# Editing an antibody against a DUF3221 domain-containing protein

The target was a DUF3221 domain-containing protein from Paenibacillus albiflavus, and the binder was an antibody Fv. All structures and outcomes here were computed, so the verdicts reflect predictions rather than measured affinities.

Target sequence: MLIMLLITSACNSLSSFNTTIDSISKNEIVVNCSDVINKGKKQANSIGYLCTVDINKSTVFKDISDNPLTLEDFSSGNLIRIVLSTPQPISEKNRRFEVAEIILIKDKVIE

Starting design: VH: EVQLVQSGAEVKKPGASVKVSCKASGYTFTSYYISWVRQAPGQRLEWMGYINPKSGTTKYNEKFTGRVTITRDTSASTAYMELSSLRSEDTAVYYCARAEKRLVGGIGGVFEYWGQGTLVTVSS VL: DIQMTQSPSSLSASVGDRVTITCRASQDIIFILNWYQQKPGKAPKLLLYYDDMLQSGVPSRFSGSGSGTDYTLTISSLQPEDFATYFCQQSKTPPWTFGGGTKVEIK

Folding the sequences together gives this model.
Amino acid sequence: MLIMLLITSACNSLSSFNTTIDSISKNEIVVNCSDVINKGKKQANSIGYLCTVDINKSTVFKDISDNPLTLEDFSSGNLIRIVLSTPQPISEKNRRFEVAEIILIKDKVIE
Amino acid sequence: EVQLVQSGAEVKKPGASVKVSCKASGYTFTSYYISWVRQAPGQRLEWMGYINPKSGTTKYNEKFTGRVTITRDTSASTAYMELSSLRSEDTAVYYCARAEKRLVGGIGGVFEYWGQGTLVTVSS
Amino acid sequence: DIQMTQSPSSLSASVGDRVTITCRASQDIIFILNWYQQKPGKAPKLLLYYDDMLQSGVPSRFSGSGSGTDYTLTISSLQPEDFATYFCQQSKTPPWTFGGGTKVEIK
């Protein structure tokens, strides 16, 4: 039991991860956390998961070059890196958390 | 689909130059940076530099400054790497790789597609 | 230049084993860390990019995690085709630099 919990906790206990934005509102961002929750699982029955990211006045928004941003710089479909306020498991049962930083990654196709 | 096909193996004497070609197909050549990366026998990979095929703008690893020149011919969808003043320690497999440009406002060094490699042997 | 230190330099494992490879950067690379697999005589193959992003066509048994300077590649259940050398690479700051590699051998 404990060994199995340590293995699953190591797979699901995260301080940061990459994801895509599903939707944005004033105090929260909904993100696609399917890959994080399904990590290590077999692909036979992939299930989509959304997670709610709570933001507050202490939440830092920036790009990958450390330029400051605001929430208005983000939109649905953006690829972002989330840095959790506190490392924690992210699982089917634990899909809401606070973040310290949100980093915009979305690539720009140069023609 | 995406392919990077390099020129064949070369044997050179110290002090000579070598020019390796990398012909791209299966995508819009000017839309992605091309990097050159080498691997000496039993050694780690070393990034040599990149070119933006649209503008021709380059950046080089300072380790090779003065000896490496990266160019392209957009009409032939081909990138080139020339290394001059060859030494025995330049014996390596030379790869071209398409750099992934997925970073916001930046140039990514994610090498999704690689050429087959070109062995360059430098011996007296 | 950012130096990348990889460990172990080699390991022996059996099919079905969980394999963990670590990579440490000499300075903060803020998750801009990629993993490659290389078999003898072949070009490297991209497995993961930006720490935890799985490349298309790569099996889900490969996963990445880490932050700051310390990164880990995990193979949850080693398969026969996974015996190869694995390299990490930072792409945050040019010159982009690679780790020394970890050779995964059959036990």

Binder residues are marked VH or VL, and numbering runs sequentially along each chain.

In the starting design, VL Phe31 rested on target Ile64, Arg81, Ile103 and Ile105, a largely hydrophobic patch. In CDR-L2, VL Asp51 and Asp52 formed salt bridges with target Arg81, while VL Tyr50, Asp52 and Met53 gathered around target Asn18. CDR-H3 lay against target Ile64 and the stretch from Leu104 to Asp107. Each variant was built on the best design so far, called the parent.

1. The first variant put asparagine in place of VH Leu103, which touched target Ile64, and aspartate in place of VH Val104, which lay along target Leu104 to Lys106. Predicted affinity rose, and this became the parent. In a shifted pose, VH Asn103 met target Lys106 and hydrogen-bonded to the Asp107 backbone, while VH Asp104 bonded to target Ser65 despite the like charge of nearby Asp63. VH Arg102 also reached target Ile64 and Ser65. Together, the new contacts probably outweighed the lost packing.

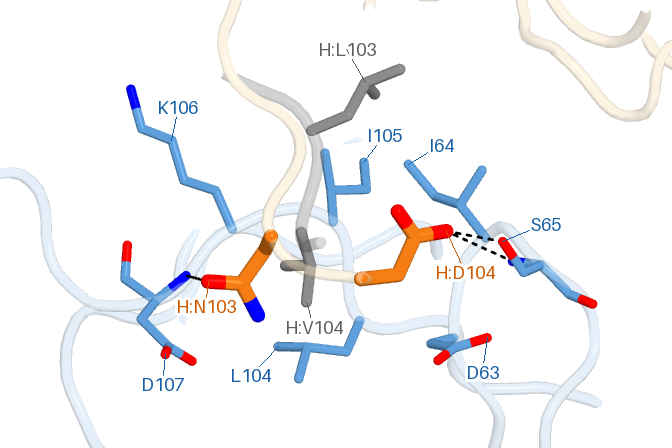
Asparagine in place of VH Leu103 and aspartate in place of VH Val104 near target Ile64, Ser65 and Asp107, with old side chains gray, new ones orange and target residues blue. Only one of the repeated predictions is pictured each time, with dashes for its possible hydrogen bonds; the description keeps to bonds found in a majority of the models.

2. Next came leucine in place of both VH Ile107 and VL Pro94, neither of which had a steady contact with the target. The variant was predicted to bind more weakly. VH Leu107 reached target Ile64, but the pose moved, taking VH Arg102 off target Ile64 and Ser65, and VH Asn103 off target Lys106. Either edit could have caused those losses.

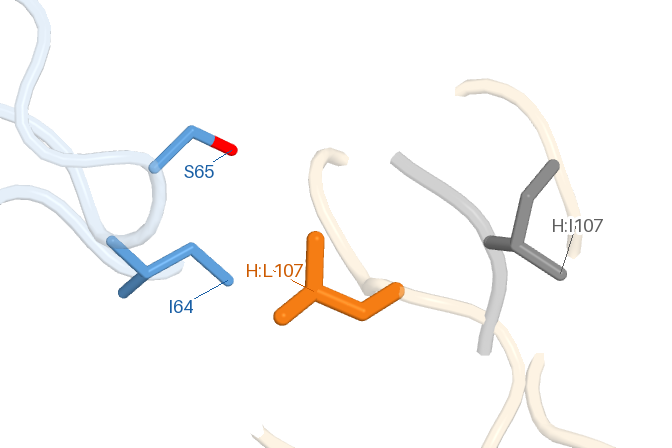
Leucine in place of VH Ile107 near target Ile64 and Ser65, with the old binder laid onto the new pose.

3. Glutamate went in place of VH Asp104, the partner of target Ser65, and asparagine in place of VL Asp52, which engaged target Asn18 and Arg81. Predicted affinity fell sharply, and the complex could not be modelled reliably. Lengthening one acid may have spoiled its hydrogen-bond geometry, while neutralizing the other would have removed a salt bridge.

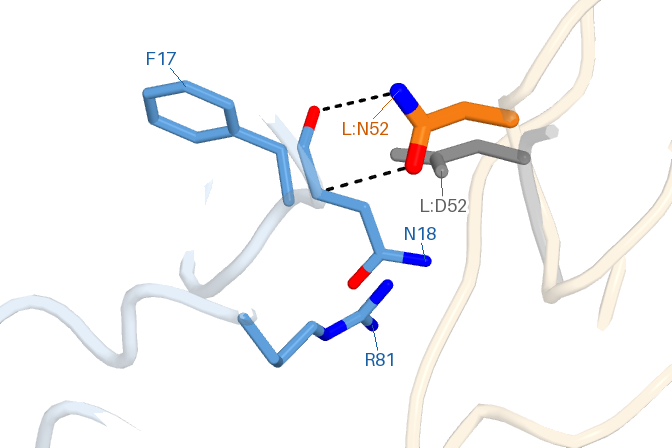
Asparagine in place of VL Asp52, beside target Phe17, Asn18 and Arg81.

4. This variant carried tyrosine in place of VH Asn103, which contacted target Lys106 and Asp107, and histidine in place of VL Met53, which leaned on target Asn18 and Leu79. Predicted affinity was far lower. No dependable pose emerged, though rigid rings may have fitted poorly where a small amide and a flexible chain had been.

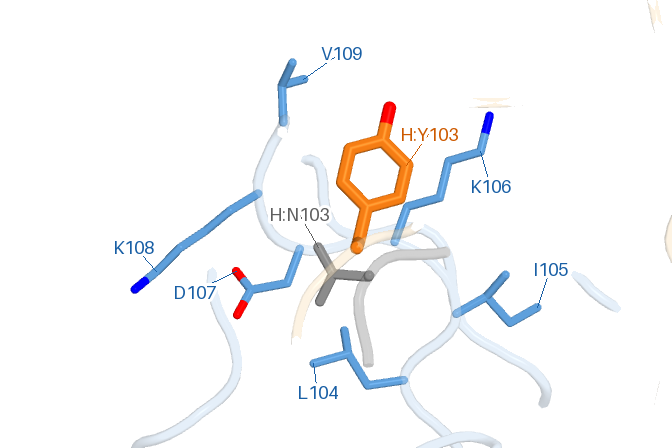
Tyrosine in place of VH Asn103, along target Leu104 to Val109.

5. Aspartate in place of VH Glu112, which had no lasting target contact, was paired with serine in place of VL Ile30, which grazed target Ile64. The result was predicted to bind more tightly, and both edits were kept. VL Ser30 only brushed target Ile103, and VH Asp112 made no steady contact. The benefit seemed indirect: VH Glu100 gained a salt bridge to target Lys106, VL Phe31 reached target Asn18, and VL Lys92 bonded to the backbone of target Ile64.

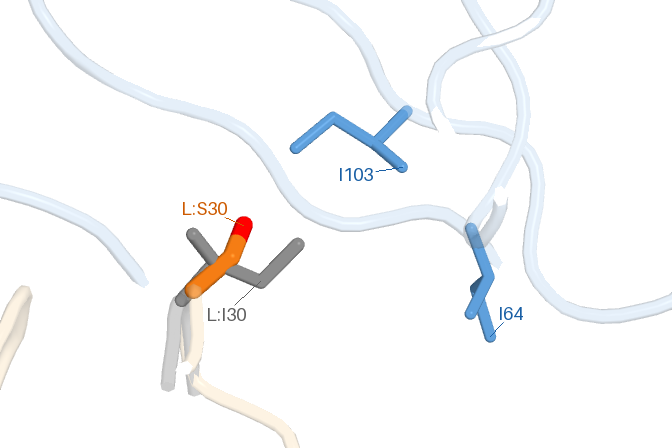
Serine in place of VL Ile30, near target Ile64 and Ile103.

6. Tryptophan was tried in place of VH Arg102, which contacted target Ile64 and Ser65, with serine in place of VH Asn103, which held target Lys106 and Asp107. Predicted affinity fell. The tryptophan merely skimmed target Ile105, the serine kept only a light touch on the old partners, and VH Asp104 lost its bonds to target Ser65. The loop's polar network had apparently loosened.

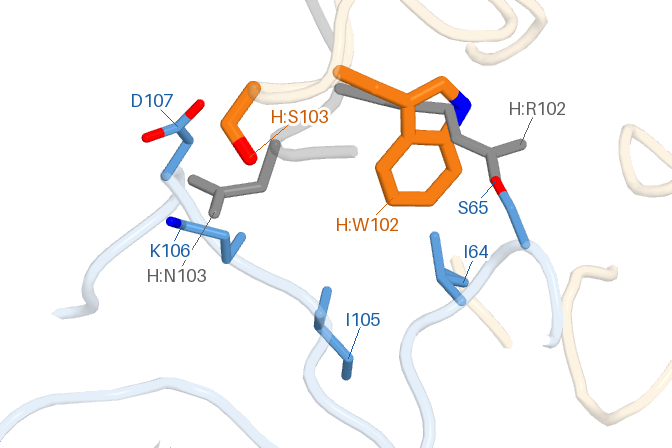
Tryptophan in place of VH Arg102 and serine in place of VH Asn103, near target Ser65, Ile105 and Asp107.

7. Phenylalanine in place of VH Arg102, the neighbor of target Ile64 and Ser65, came with leucine in place of the unengaged VH Ile107. Predicted affinity was lower. The new residues only grazed target Ile105 and Ser65, respectively, and VH Asn103 lost its hold on target Lys106 and the Asp107 backbone. In this pose, an aromatic ring again seemed a poor substitute for arginine's reach and hydrogen bonding, although neither variant isolated that edit.

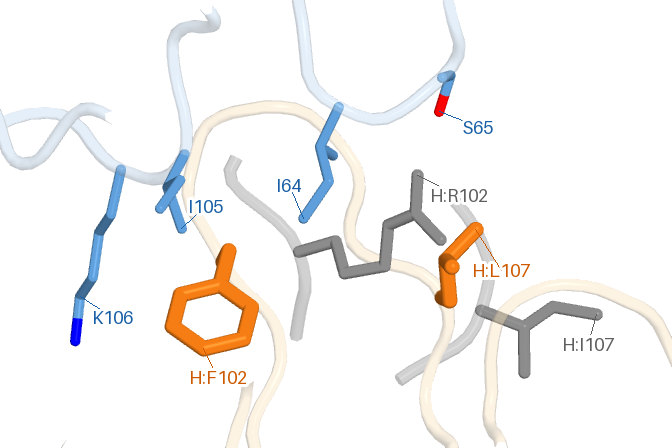
Phenylalanine in place of VH Arg102 and leucine in place of VH Ile107, near target Ile64, Ser65 and Ile105.

8. Aspartate went in place of VH Lys101 and leucine in place of VH Ile107, where neither old residue touched the target steadily. Predicted affinity rose, making this the new parent. The pose shifted, setting VH Leu107 against target Ile64 and bonding the VH Asp101 backbone to target Lys106. VH Asp104 now paired backbone to backbone with target Asp107, despite their like charges, and rested on Lys108. VH Arg102 and Asn103 gave up earlier hydrogen bonds. A more acidic loop may have suited this lysine-bearing stretch. The same leucine had appeared in two variants with lower predicted affinity, so any benefit from it probably depended on its companion edit.

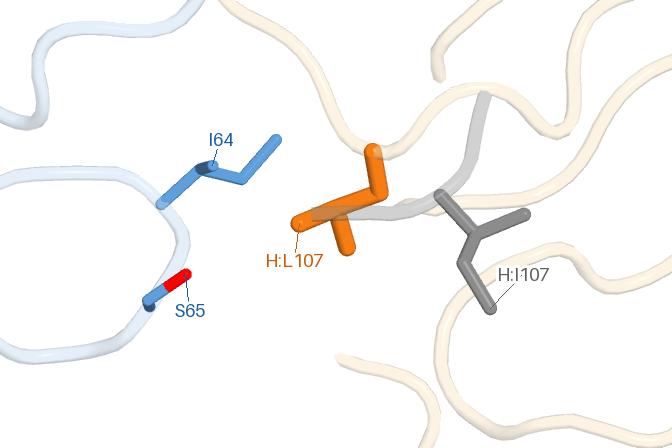
Leucine in place of VH Ile107 beside target Ile64 and Ser65, with the old binder superimposed on the new pose.

9. The next edits were tryptophan in place of VH Leu107, which sat on target Ile64, and serine in place of VL Asp52, which linked target Asn18 and Arg81. Predicted affinity fell steeply. In an altered pose, the tryptophan found no steady partner, and the serine bonded to Asn18 but offered Arg81 no charge. CDR-H3 also lost backbone bonds, which a new salt bridge from VL Lys92 to target Asp66 apparently could not offset.

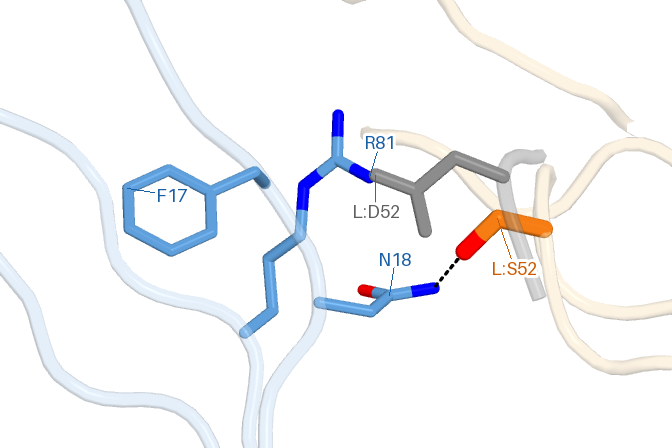
Serine in place of VL Asp52, beside target Phe17, Asn18 and Arg81.

10. Threonine in place of VL Phe31, which covered the hydrophobic patch, accompanied leucine in place of VL Tyr49, a framework residue that touched target Ile110 and bonded to its backbone. This variant was predicted to bind much more weakly. The threonine met target Asn18 and Arg81 but left the isoleucines, the leucine made no stable contact, and CDR-H3 lost backbone bonds as the binder moved. Smaller side chains probably could not span the surfaces the rings had covered.

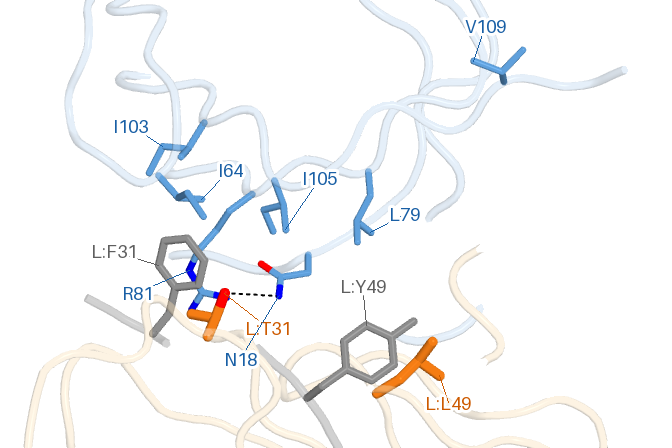
Threonine in place of VL Phe31 and leucine in place of VL Tyr49, with target Asn18, Ile64, Arg81, Ile105 and Val109.

11. Asparagine went in place of VH Asp104, which lay against target Asp107 and Lys108, and tyrosine in place of VL Phe31 on the hydrophobic patch. Predicted affinity was much lower. The pose changed, leaving the asparagine with glancing contacts and breaking CDR-H3 backbone bonds to target Ile105 and Lys106. The tyrosine lay on target Arg81, Val83 and Ile103, away from Ile64 and Ile105. Its hydroxyl may have been costly to bury, though the lost charge could also have mattered.

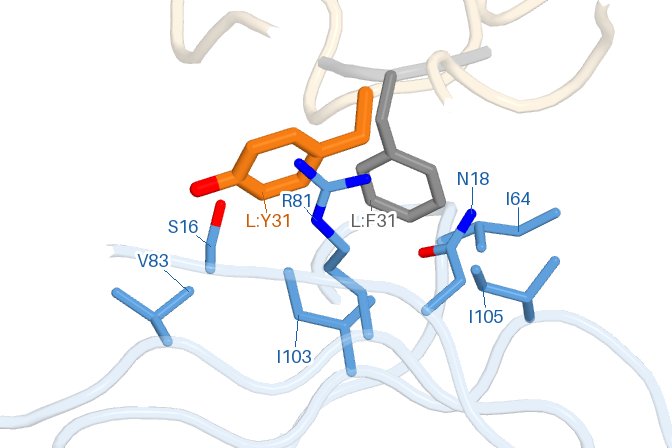
Tyrosine in place of VL Phe31, among target Ile64, Arg81, Val83, Ile103 and Ile105.

12. This variant had tryptophan in place of VH Asp104, the partner of target Asp107 and Lys108, and isoleucine in place of VH Val110, which touched target Ile110. A large fall in predicted affinity followed. The tryptophan leaned on target Lys106 in a shifted pose, while the isoleucine had no steady contact. That lysine lost its salt bridge to VH Glu100 and its bonds to the loop backbone, suggesting that added bulk had displaced CDR-H3.

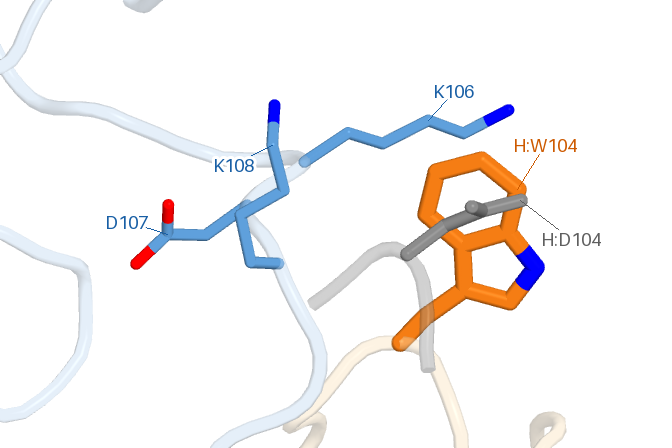
Tryptophan in place of VH Asp104, near target Lys106, Asp107 and Lys108.

13. Glutamine in place of VH Gly106, whose backbone paired with that of target Ile105, was combined with tryptophan in place of VL Asp51, a salt-bridge partner of target Arg81. Predicted affinity was far lower, with no trustworthy pose. The loop may have needed glycine's conformational freedom, and tryptophan could not have supplied the missing charge.

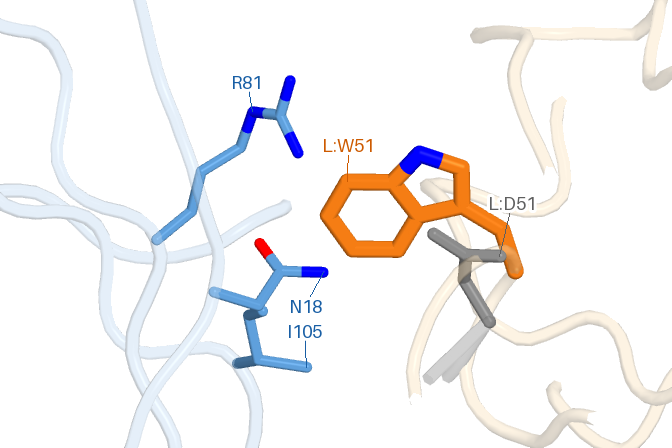
Tryptophan in place of VL Asp51, near target Asn18, Arg81 and Ile105.

14. Glutamate was put in place of VH Val110, which rested on target Ile110, and glutamine in place of VL Tyr50, which lay across target Ile64, Ile105 and Lys106. The design was predicted to bind far more weakly, and its placement was uncertain. Both edits brought polar groups to largely nonpolar contacts, plausibly sacrificing hydrophobic packing.

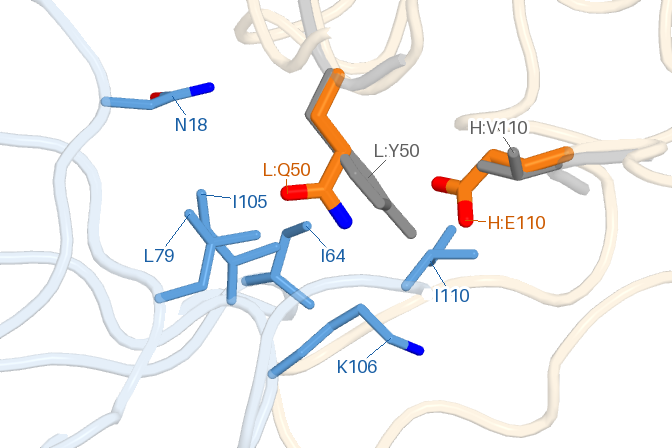
Glutamate in place of VH Val110 and glutamine in place of VL Tyr50, laid onto the parent's pose near target Ile64, Ile105 and Ile110.

15. Tyrosine in place of VL Phe31 was joined by glutamine in place of VL Tyr50, changing two rings that shared target Ile64 and Ile105. Predicted affinity fell a long way, and no reliable pose was found. Each edit had already featured in a large loss, consistent with a patch that disfavored added polarity, but neither was tested alone.

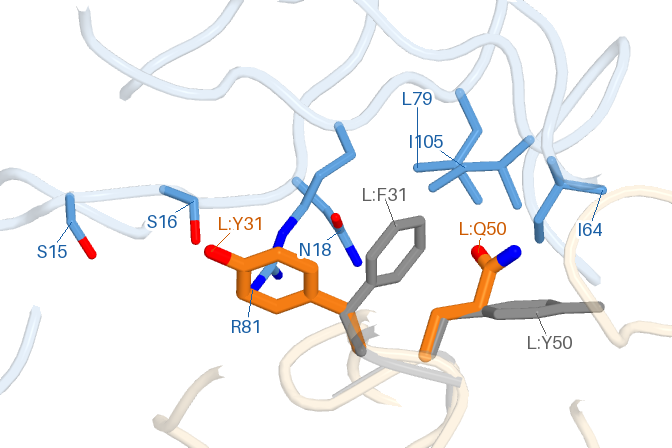
Tyrosine in place of VL Phe31 and glutamine in place of VL Tyr50, laid onto the parent's pose near target Asn18, Ile64, Arg81 and Ile105.

16. Glycine went in place of VL Asp51, which paired with target Arg81, and phenylalanine in place of VL Trp96, which had no steady target contact. Predicted affinity was much lower. Neither new residue engaged the target consistently. Losing the salt bridge was the simplest explanation, although the smaller ring could have disturbed packing within the antibody.

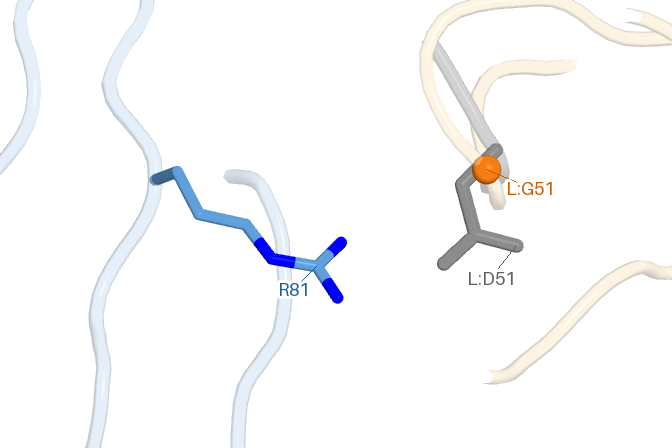
Glycine in place of VL Asp51, beside target Arg81.

The best design overall was variant 8, whose predicted affinity was far higher than the starting design's and whose interface was modelled with confidence. It carried VH Asp101, Asn103, Asp104, Leu107 and Asp112, together with VL Ser30.

Final design: VH: EVQLVQSGAEVKKPGASVKVSCKASGYTFTSYYISWVRQAPGQRLEWMGYINPKSGTTKYNEKFTGRVTITRDTSASTAYMELSSLRSEDTAVYYCARAEDRNDGGLGGVFDYWGQGTLVTVSS VL: DIQMTQSPSSLSASVGDRVTITCRASQDISFILNWYQQKPGKAPKLLLYYDDMLQSGVPSRFSGSGSGTDYTLTISSLQPEDFATYFCQQSKTPPWTFGGGTKVEIK

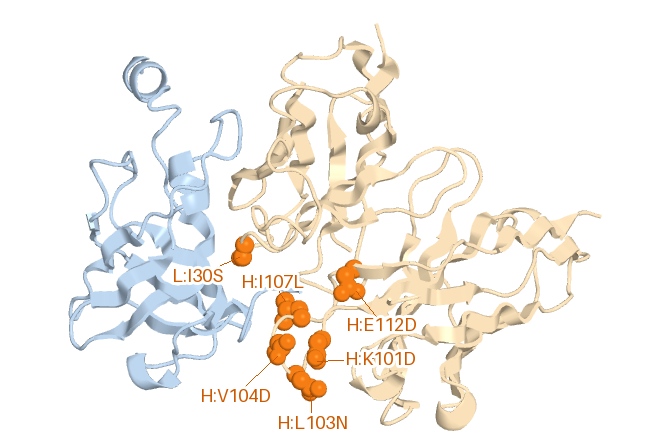
The final complex, with the target pale blue, the binder pale orange and side chains that differ from the start as orange spheres.

Because edits came in pairs, the preferences of single positions remained inferences. The predictions favored hydrophobic cover for target Ile64, Ile103 and Ile105, supplied by the rings of VL Phe31 and Tyr50 with help from VL Ile32 and VH Leu107. Beside that patch, they favored aspartates at VL 51 and 52 facing target Arg81, with the latter also bonding to target Asn18. VL Tyr49 and VH Val110 provided further packing against target Ile110.

In CDR-H3, the predictions favored an acidic loop with small residues at its center. VH Glu100 paired with target Lys106, while the backbones of VH Asp101, Asp104, Gly105 and Gly106 bonded along target Ile105 to Asp107. They argued against adding bulk at VH 104, 106 or 107, removing either CDR-L2 acid, and shrinking the aromatic contacts or making them more polar.